Designing a minibinder against competence protein ComEA

The target is ComEA from Gammaproteobacteria: MKKTITAIATSLIFTFSIPAFAEPSTSHNKVNVNQATAEQLNESLSGVGPKIAMEIVNHRETHGPYKTMECLDEVKYVGSSLLEKNKDKISFK

The starting binder has 89 residues: DIELEFAREARRLLREFERYLEQNPDLDDEDIDRLFDRFFRRFHRLYRRFRRRRRLSREERRRIRRIFWRYFFRMYRVYRRRRRRRRRQ

The predicted pose of the binder on its target:
Amino acid sequence: MKKTITAIATSLIFTFSIPAFAEPSTSHNKVNVNQATAEQLNESLSGVGPKIAMEIVNHRETHGPYKTMECLDEVKYVGSSLLEKNKDKISFK
Amino acid sequence: DIELEFAREARRLLREFERYLEQNPDLDDEDIDRLFDRFFRRFHRLYRRFRRRRRLSREERRRIRRIFWRYFFRMYRVYRRRRRRRRRQ
């Protein structure tokens, strides 16, 4: 039995030859409404005070994680204008 | 010691809220919501007063904020427990 498998790790070669990366961190300025604490929601979202932040957390605890902006619109005190103001700051994942 | 002073006042407000609920077992949901809003506004006003004091270090301001969220979280849980109890049982 001959073992010719000594050089196996050759399949990870296609790294992109893209010019020097600018910092790709701007996508991390979103808040995950399914993971964030009430404090983080209050800090990150405009017009979301401590009470509204707690309502968002309570609603996901009782009704399950949010999948869409429409799910968030069902939260007490959370309306479409608040969501429109914050749509670029919100992530579900 | 400003953090201790704030913590004492926050604890006093939480105890007062708990006592009001205990003394008023027959409140409906809207009255419970209204009572919670009253105590939240008092607590938030207290918090802002402590945060606006001059010569707070960044660390002192952080500790005051953490004390606020600690006691607000407890107040909210007391409120929600009362709200859920009436609806289910």

The site centres on a helical patch of the target, where P50, M54 and the hydrocarbon stem of K51 offer a nonpolar surface. The binder covers it with F36 and F40 from helix 2, and F68, W69, F72, F73 and Y76 from helix 3. Around the edge, binder D33, D37 and R65 form salt bridges with target K76, K51 and E39, respectively.

All structures and binding effects described here are computed, and none has been measured. Each step mutates the working design, meaning the best binder so far, and is compared with it.

1. F to L at position 68, in helix 3, is predicted to be deleterious. The phenylalanine rests against target P50, whereas leucine finds no lasting contact. The binder shifts: its F72 leaves target P50, and new contacts elsewhere, including a salt bridge from its R80 to target E55, do not compensate. Leucine may be too short to cover the proline, and F68 stays.

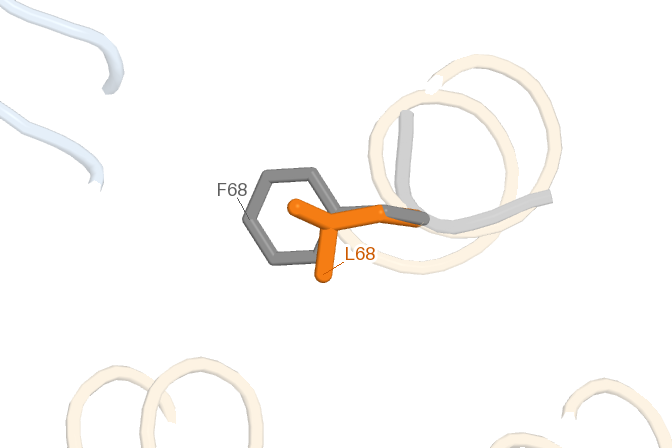
F to L at position 68, with the old side chain gray and the new one orange; target residues, blue in close-ups, are too distant to be drawn here. Throughout, dashed lines are the polar contacts of just the one model drawn; a bond that most other predictions lack is treated as absent in the text.

2. Helix 3 takes Y to F at position 76, R to I at position 83 and R to A at position 84, and predicted binding is stronger. Binder F76 keeps the tyrosine's contacts with target M54 and N58 and adds E55. Replacing binder R83 removes a positive charge near target K76, while neither I83 nor A84 settles against the target. Better packing and less repulsion are both plausible, but cannot be separated. All three mutations enter the working design.

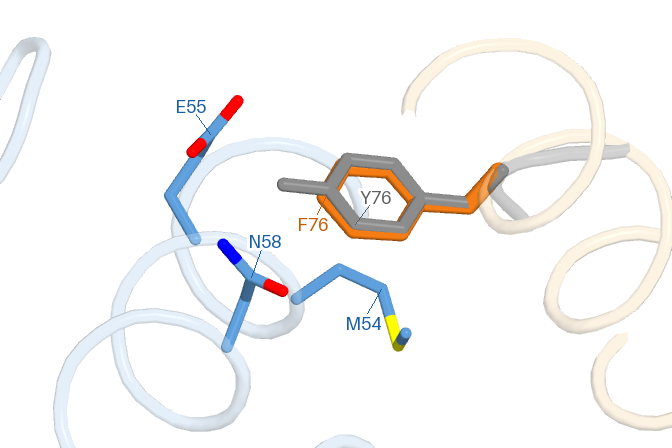
Y to F at position 76, beside target M54, E55 and N58.

3. With F to Y at position 72 and R to Y at position 77, predicted binding is much weaker. In helix 3, binder F72 lies across target P50, K51 and M54, and the tyrosine loses K51. Position 77 has no stable partner before or after. That casts suspicion on position 72, though a paired change cannot prove it. Neither mutation is kept.

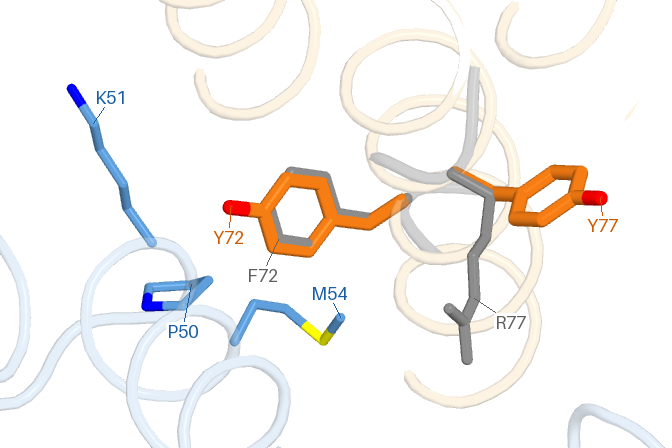
F to Y at position 72 and R to Y at position 77, with target P50, K51 and M54.

4. On its own, F to Y at position 72 is predicted to be strongly deleterious. The ring still meets target P50, K51 and M54, and the tyrosine adds a hydrogen bond to the K51 backbone. However, binder F36 and F40 lose target K51, and binder Y79 loses its hydrogen bond to target K76. Accommodating a hydroxyl probably disturbs the neighbouring packing more than the new bond repays. F72 stays.

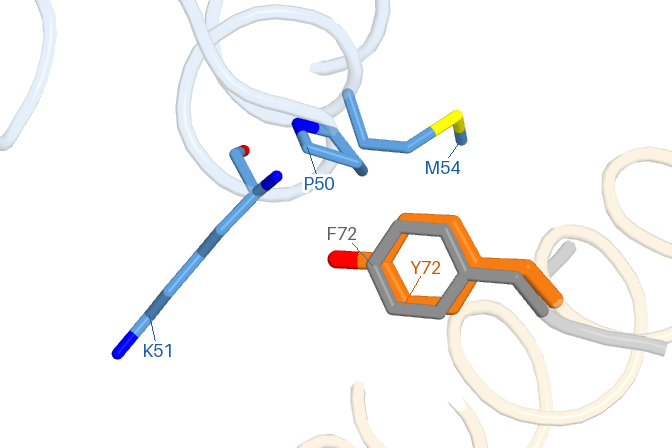
F to Y at position 72, against target P50, K51 and M54.

5. H to M at position 44, in helix 2, is predicted to be beneficial. Histidine only grazes target P50, while methionine settles against it. A flexible, nonpolar side chain likely fits the proline's hydrocarbon ring better than a polar imidazole does. As the only mutation in this step, M44 gets the credit and is carried forward.

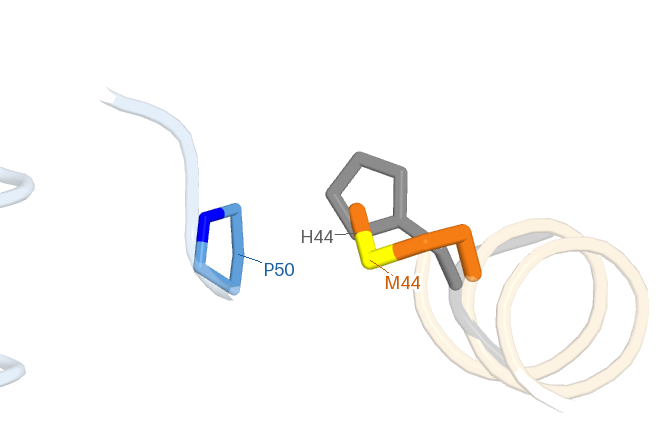
H to M at position 44, next to target P50.

6. This step combines E to R at position 59, Y to F at position 79 and R to F at position 80, all in helix 3. Predicted binding is far weaker. Binder F79 lacks the hydroxyl that bonded to target K76 and merely brushes E55. Binder F80 trades a salt bridge with target E55 for packing against N58 and T62, and position 59 remains off the interface. The lost polar contacts may outweigh the removal of a like charge near target K76. The set is dropped.

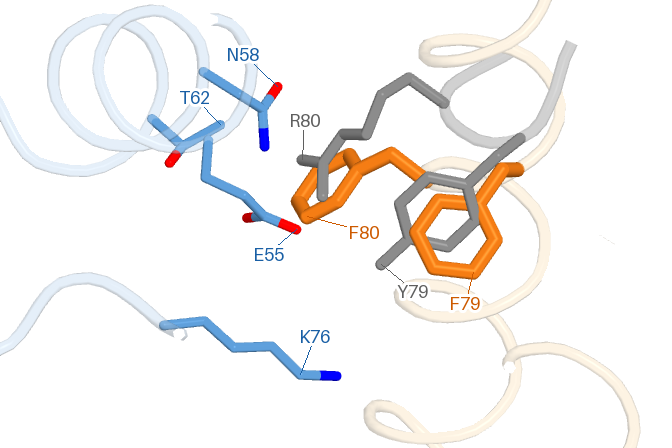
R to F at position 80 and Y to F at position 79, with target E55, N58, T62 and K76.

7. F to Y at position 72, now with binder M44 present, makes predicted binding much weaker. The tyrosine keeps the ring's contacts and again bonds to the backbone of target K51, while binder F36 again loses that lysine. The added packing from M44 apparently does not make the hydroxyl tolerable, so F72 remains.

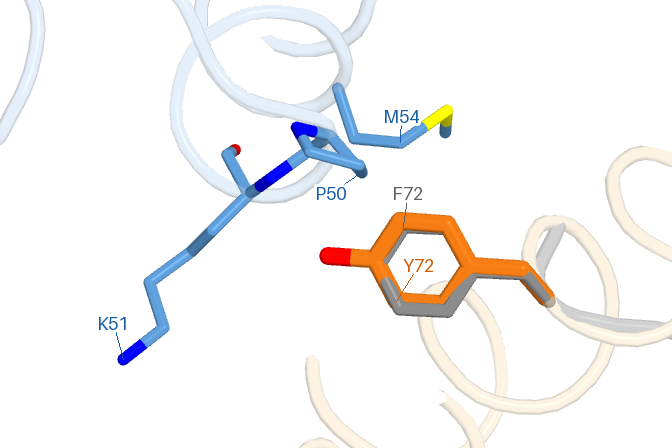
F to Y at position 72, overlaid near target P50, K51 and M54.

8. Together, D to A at position 37, F to I at position 72 and Y to L at position 79 are predicted to be strongly deleterious. The original residues supply a salt bridge to target K51, the central aromatic packing and a hydrogen bond to target K76. The variant cannot be placed reliably on the target, so its contacts are unknown and no single mutation can be blamed. None is retained.

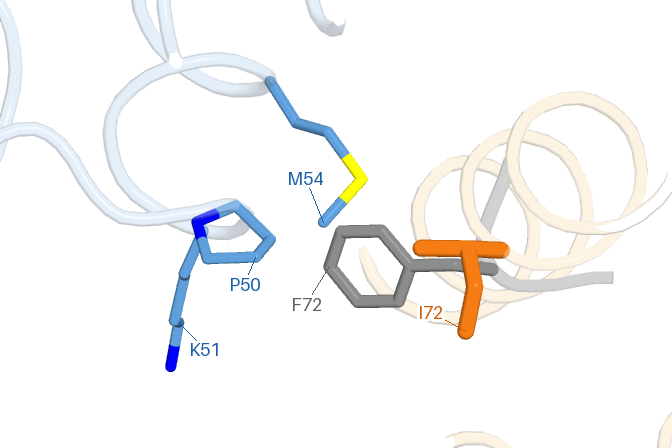
F to I at position 72, with target P50, K51 and M54.

9. R to A at position 41 is predicted to be neutral. Neither side chain holds a contact with the target from this helix 2 position, even though neighbouring binder F40 does. There seems to be little to gain or lose here, and the working design keeps R41.

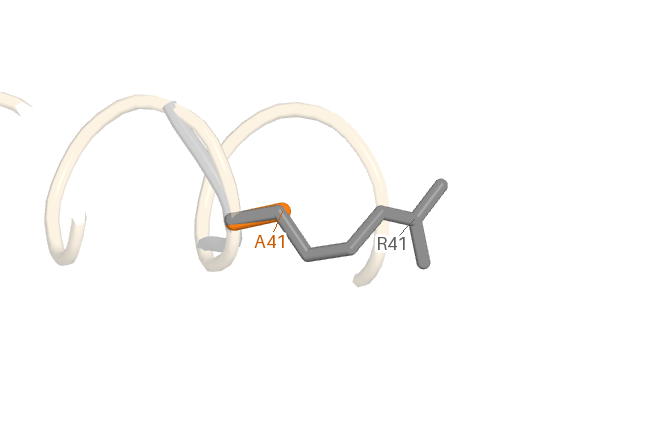
R to A at position 41, with no target residue near enough to show.

10. After D to Y at position 33, D to N at position 37 and R to Y at position 65, predicted binding is far weaker. Binder D33 and D37 pair with target K76 and K51, and binder R65 with target E39 and E43. Uncharged replacements cannot form these salt bridges, and no trustworthy arrangement of the complex emerges. The charged rim may help orient the binder, although the individual contributions are unresolved. The charges stay.

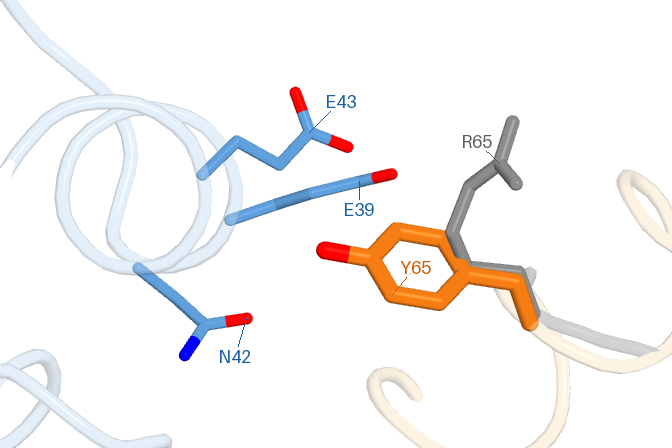
R to Y at position 65, laid onto the earlier pose beside target E39, N42 and E43.

11. The mutations are D to P at position 33, F to I at position 40 and F to Y at position 76, and predicted binding is much weaker. Binder P33 gives up the salt bridge to target K76 and only skims target Y77; proline may also distort helix 2. Binder I40 reaches target K51 but no longer P50. Although binder Y76 gains a hydrogen bond to target E55, binder W69 and Y79 lose target M54 and K76, respectively. The cost could be spread across these changes, and all are discarded.

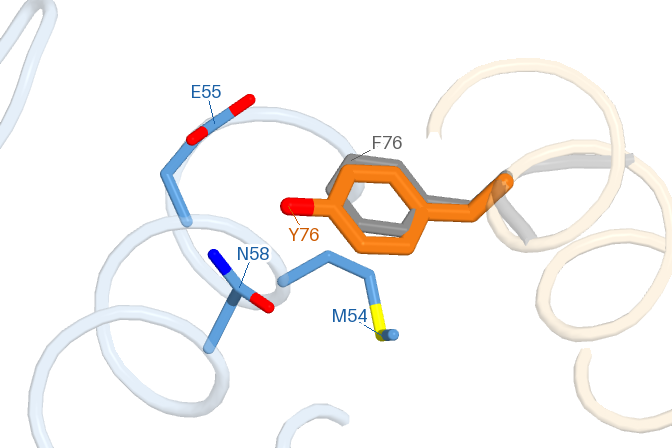
F to Y at position 76, alongside target M54, E55 and N58.

12. Pairing F to S at position 36 with F to W at position 76 is predicted to be highly deleterious. The small serine loses the phenylalanine's contact with target K51. Tryptophan keeps the packing at position 76 and hydrogen bonds to target E55, but binder R65 loses target E43 and binder W69 loses target M54. A gap at one position, extra bulk at the other, or both could be responsible. The working design is unchanged.

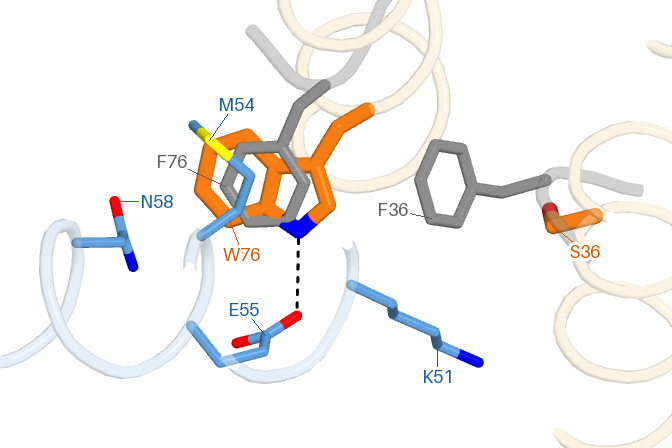
F to W at position 76 and F to S at position 36, with target K51, M54, E55 and N58.

13. E to A at position 5, R to E at position 42 and F to Y at position 72 give much weaker predicted binding. Positions 5 and 42, in helices 1 and 2, engage the target in neither form. Binder Y72 retains its packing and bonds to the backbone of target P50 and K51. These contacts do not explain the loss, though it matches the results for Y72 alone. Nothing is carried forward.

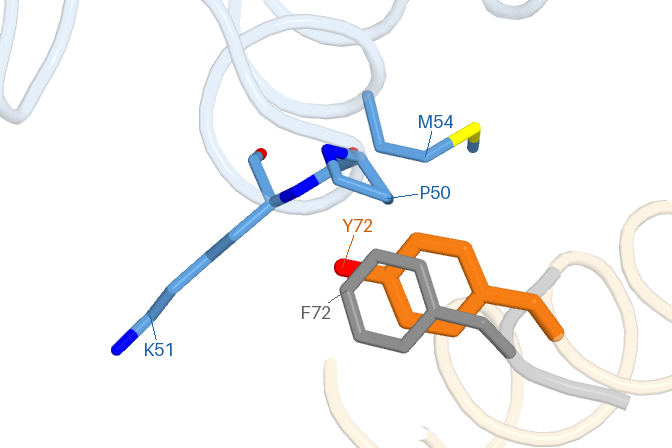
F to Y at position 72, shown with target P50, K51 and M54.

14. With F to A at position 40, predicted binding is weaker. The ring spans target P50 and K51, and alanine's methyl group holds neither. Binder D33 picks up a hydrogen bond to target Y77, and binder Y79 exchanges its bond to target K76 for packing on K51. These adjustments seem not to replace the lost nonpolar cover, so F40 stays.

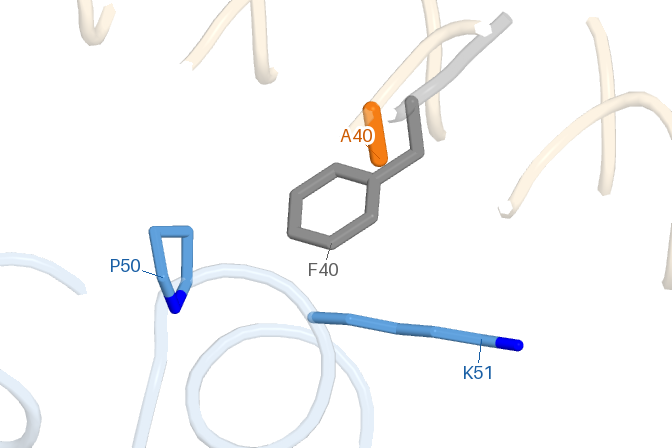
F to A at position 40, near target P50 and K51.

15. F to A at position 73 together with R to Y at position 77 is predicted to be beneficial. Binder A73 still touches target M54. Where the arginine had no lasting contact, binder Y77 lies against target L12 and M54 and hydrogen bonds to E61. The same tyrosine found no partner in step 3, with binder Y72 and F73 present, so shrinking position 73, one helical turn away, may give it room. Neither mutation is tested alone, and both join the working design.

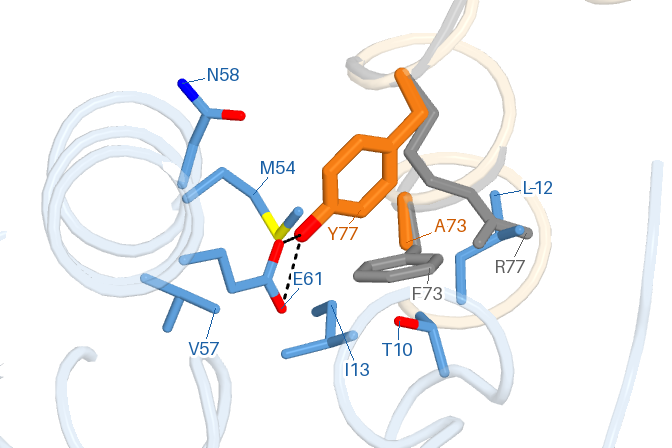
R to Y at position 77 and F to A at position 73, among target T10, L12, I13, M54, V57, N58 and E61.

16. Combining F to Y at position 72 with Y to M at position 79 leaves predicted binding weaker. Binder Y72 again bonds to the backbone of target K51 as binder F36 loses that residue. Binder M79 forfeits the hydrogen bond to target K76 and finds no substitute. Either loss could contribute, and the pair is rejected.

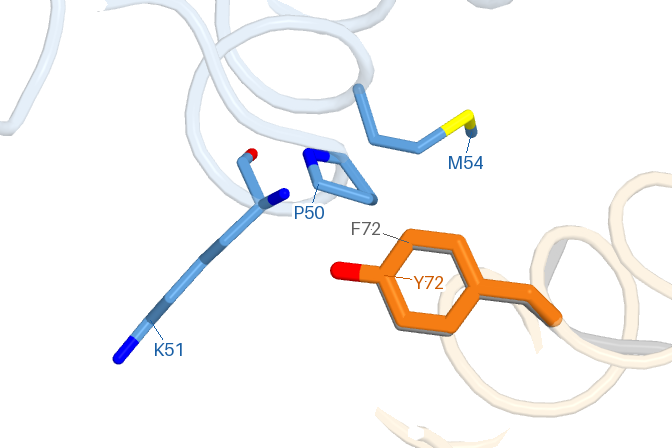
F to Y at position 72, beside target P50, K51 and M54.

17. F to D at position 40 and F to W at position 76 are jointly predicted to be deleterious. Binder F40 rests on target K51, whereas aspartate hardly reaches it and forms no salt bridge despite its opposite charge. Binder W76 keeps target M54, E55 and N58. Binder Y77 and Y79 lose their hydrogen bonds to target E61 and K76, with Y79 packing on target K51 instead. Lost packing and a disturbed rim may both matter, and neither mutation is kept.

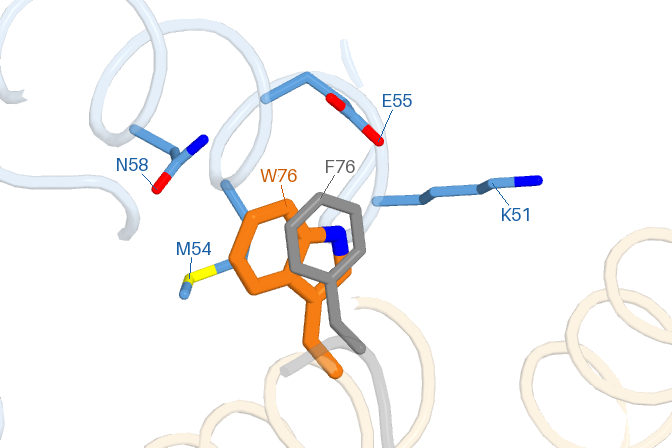
F to W at position 76, with target K51, M54, E55 and N58.

The best design overall is the one from step 15: DIELEFAREARRLLREFERYLEQNPDLDDEDIDRLFDRFFRRFMRLYRRFRRRRRLSREERRRIRRIFWRYFARMFYVYRRRIARRRRQ

It carries M44, A73, F76, Y77, I83 and A84, accumulated in steps 2, 5 and 15. Its predicted binding is much stronger than that of the starting binder, and its interface is modelled with confidence.

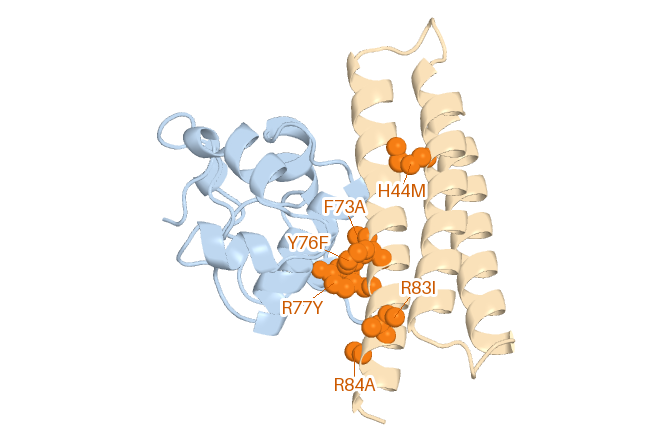
The final complex, with the target pale blue, the binder pale orange and side chains that differ from the start as orange spheres.

Against this target, the predictions favor a nonpolar, largely aromatic cover over P50, K51 and M54. Binder F72 sits at its centre, with F36 and F40 on target K51, M44 and F68 on target P50, and W69 extending to target A38, E39 and N42. Phenylalanine is favored at binder position 76, as is a small residue at 73 paired with tyrosine at 77, although those preferences come only from combined mutations.

Around that core, the predictions favor complementary polar groups: acidic binder residues at 33 and 37 for target K76 and K51, arginine at 65 for target E39 and E43, arginine at 80 for target E55, and tyrosine at 79 for target K76. Leaving binder position 83 uncharged may also help. This evidence, too, comes from grouped changes.

The clearest things to avoid are tyrosine at binder position 72 and smaller side chains in place of the rings at 40 and 68. Stripping several polar contacts from the rim at once also fares poorly. A new hydrogen bond is no guarantee of stronger predicted binding, particularly when the packing around it is lost.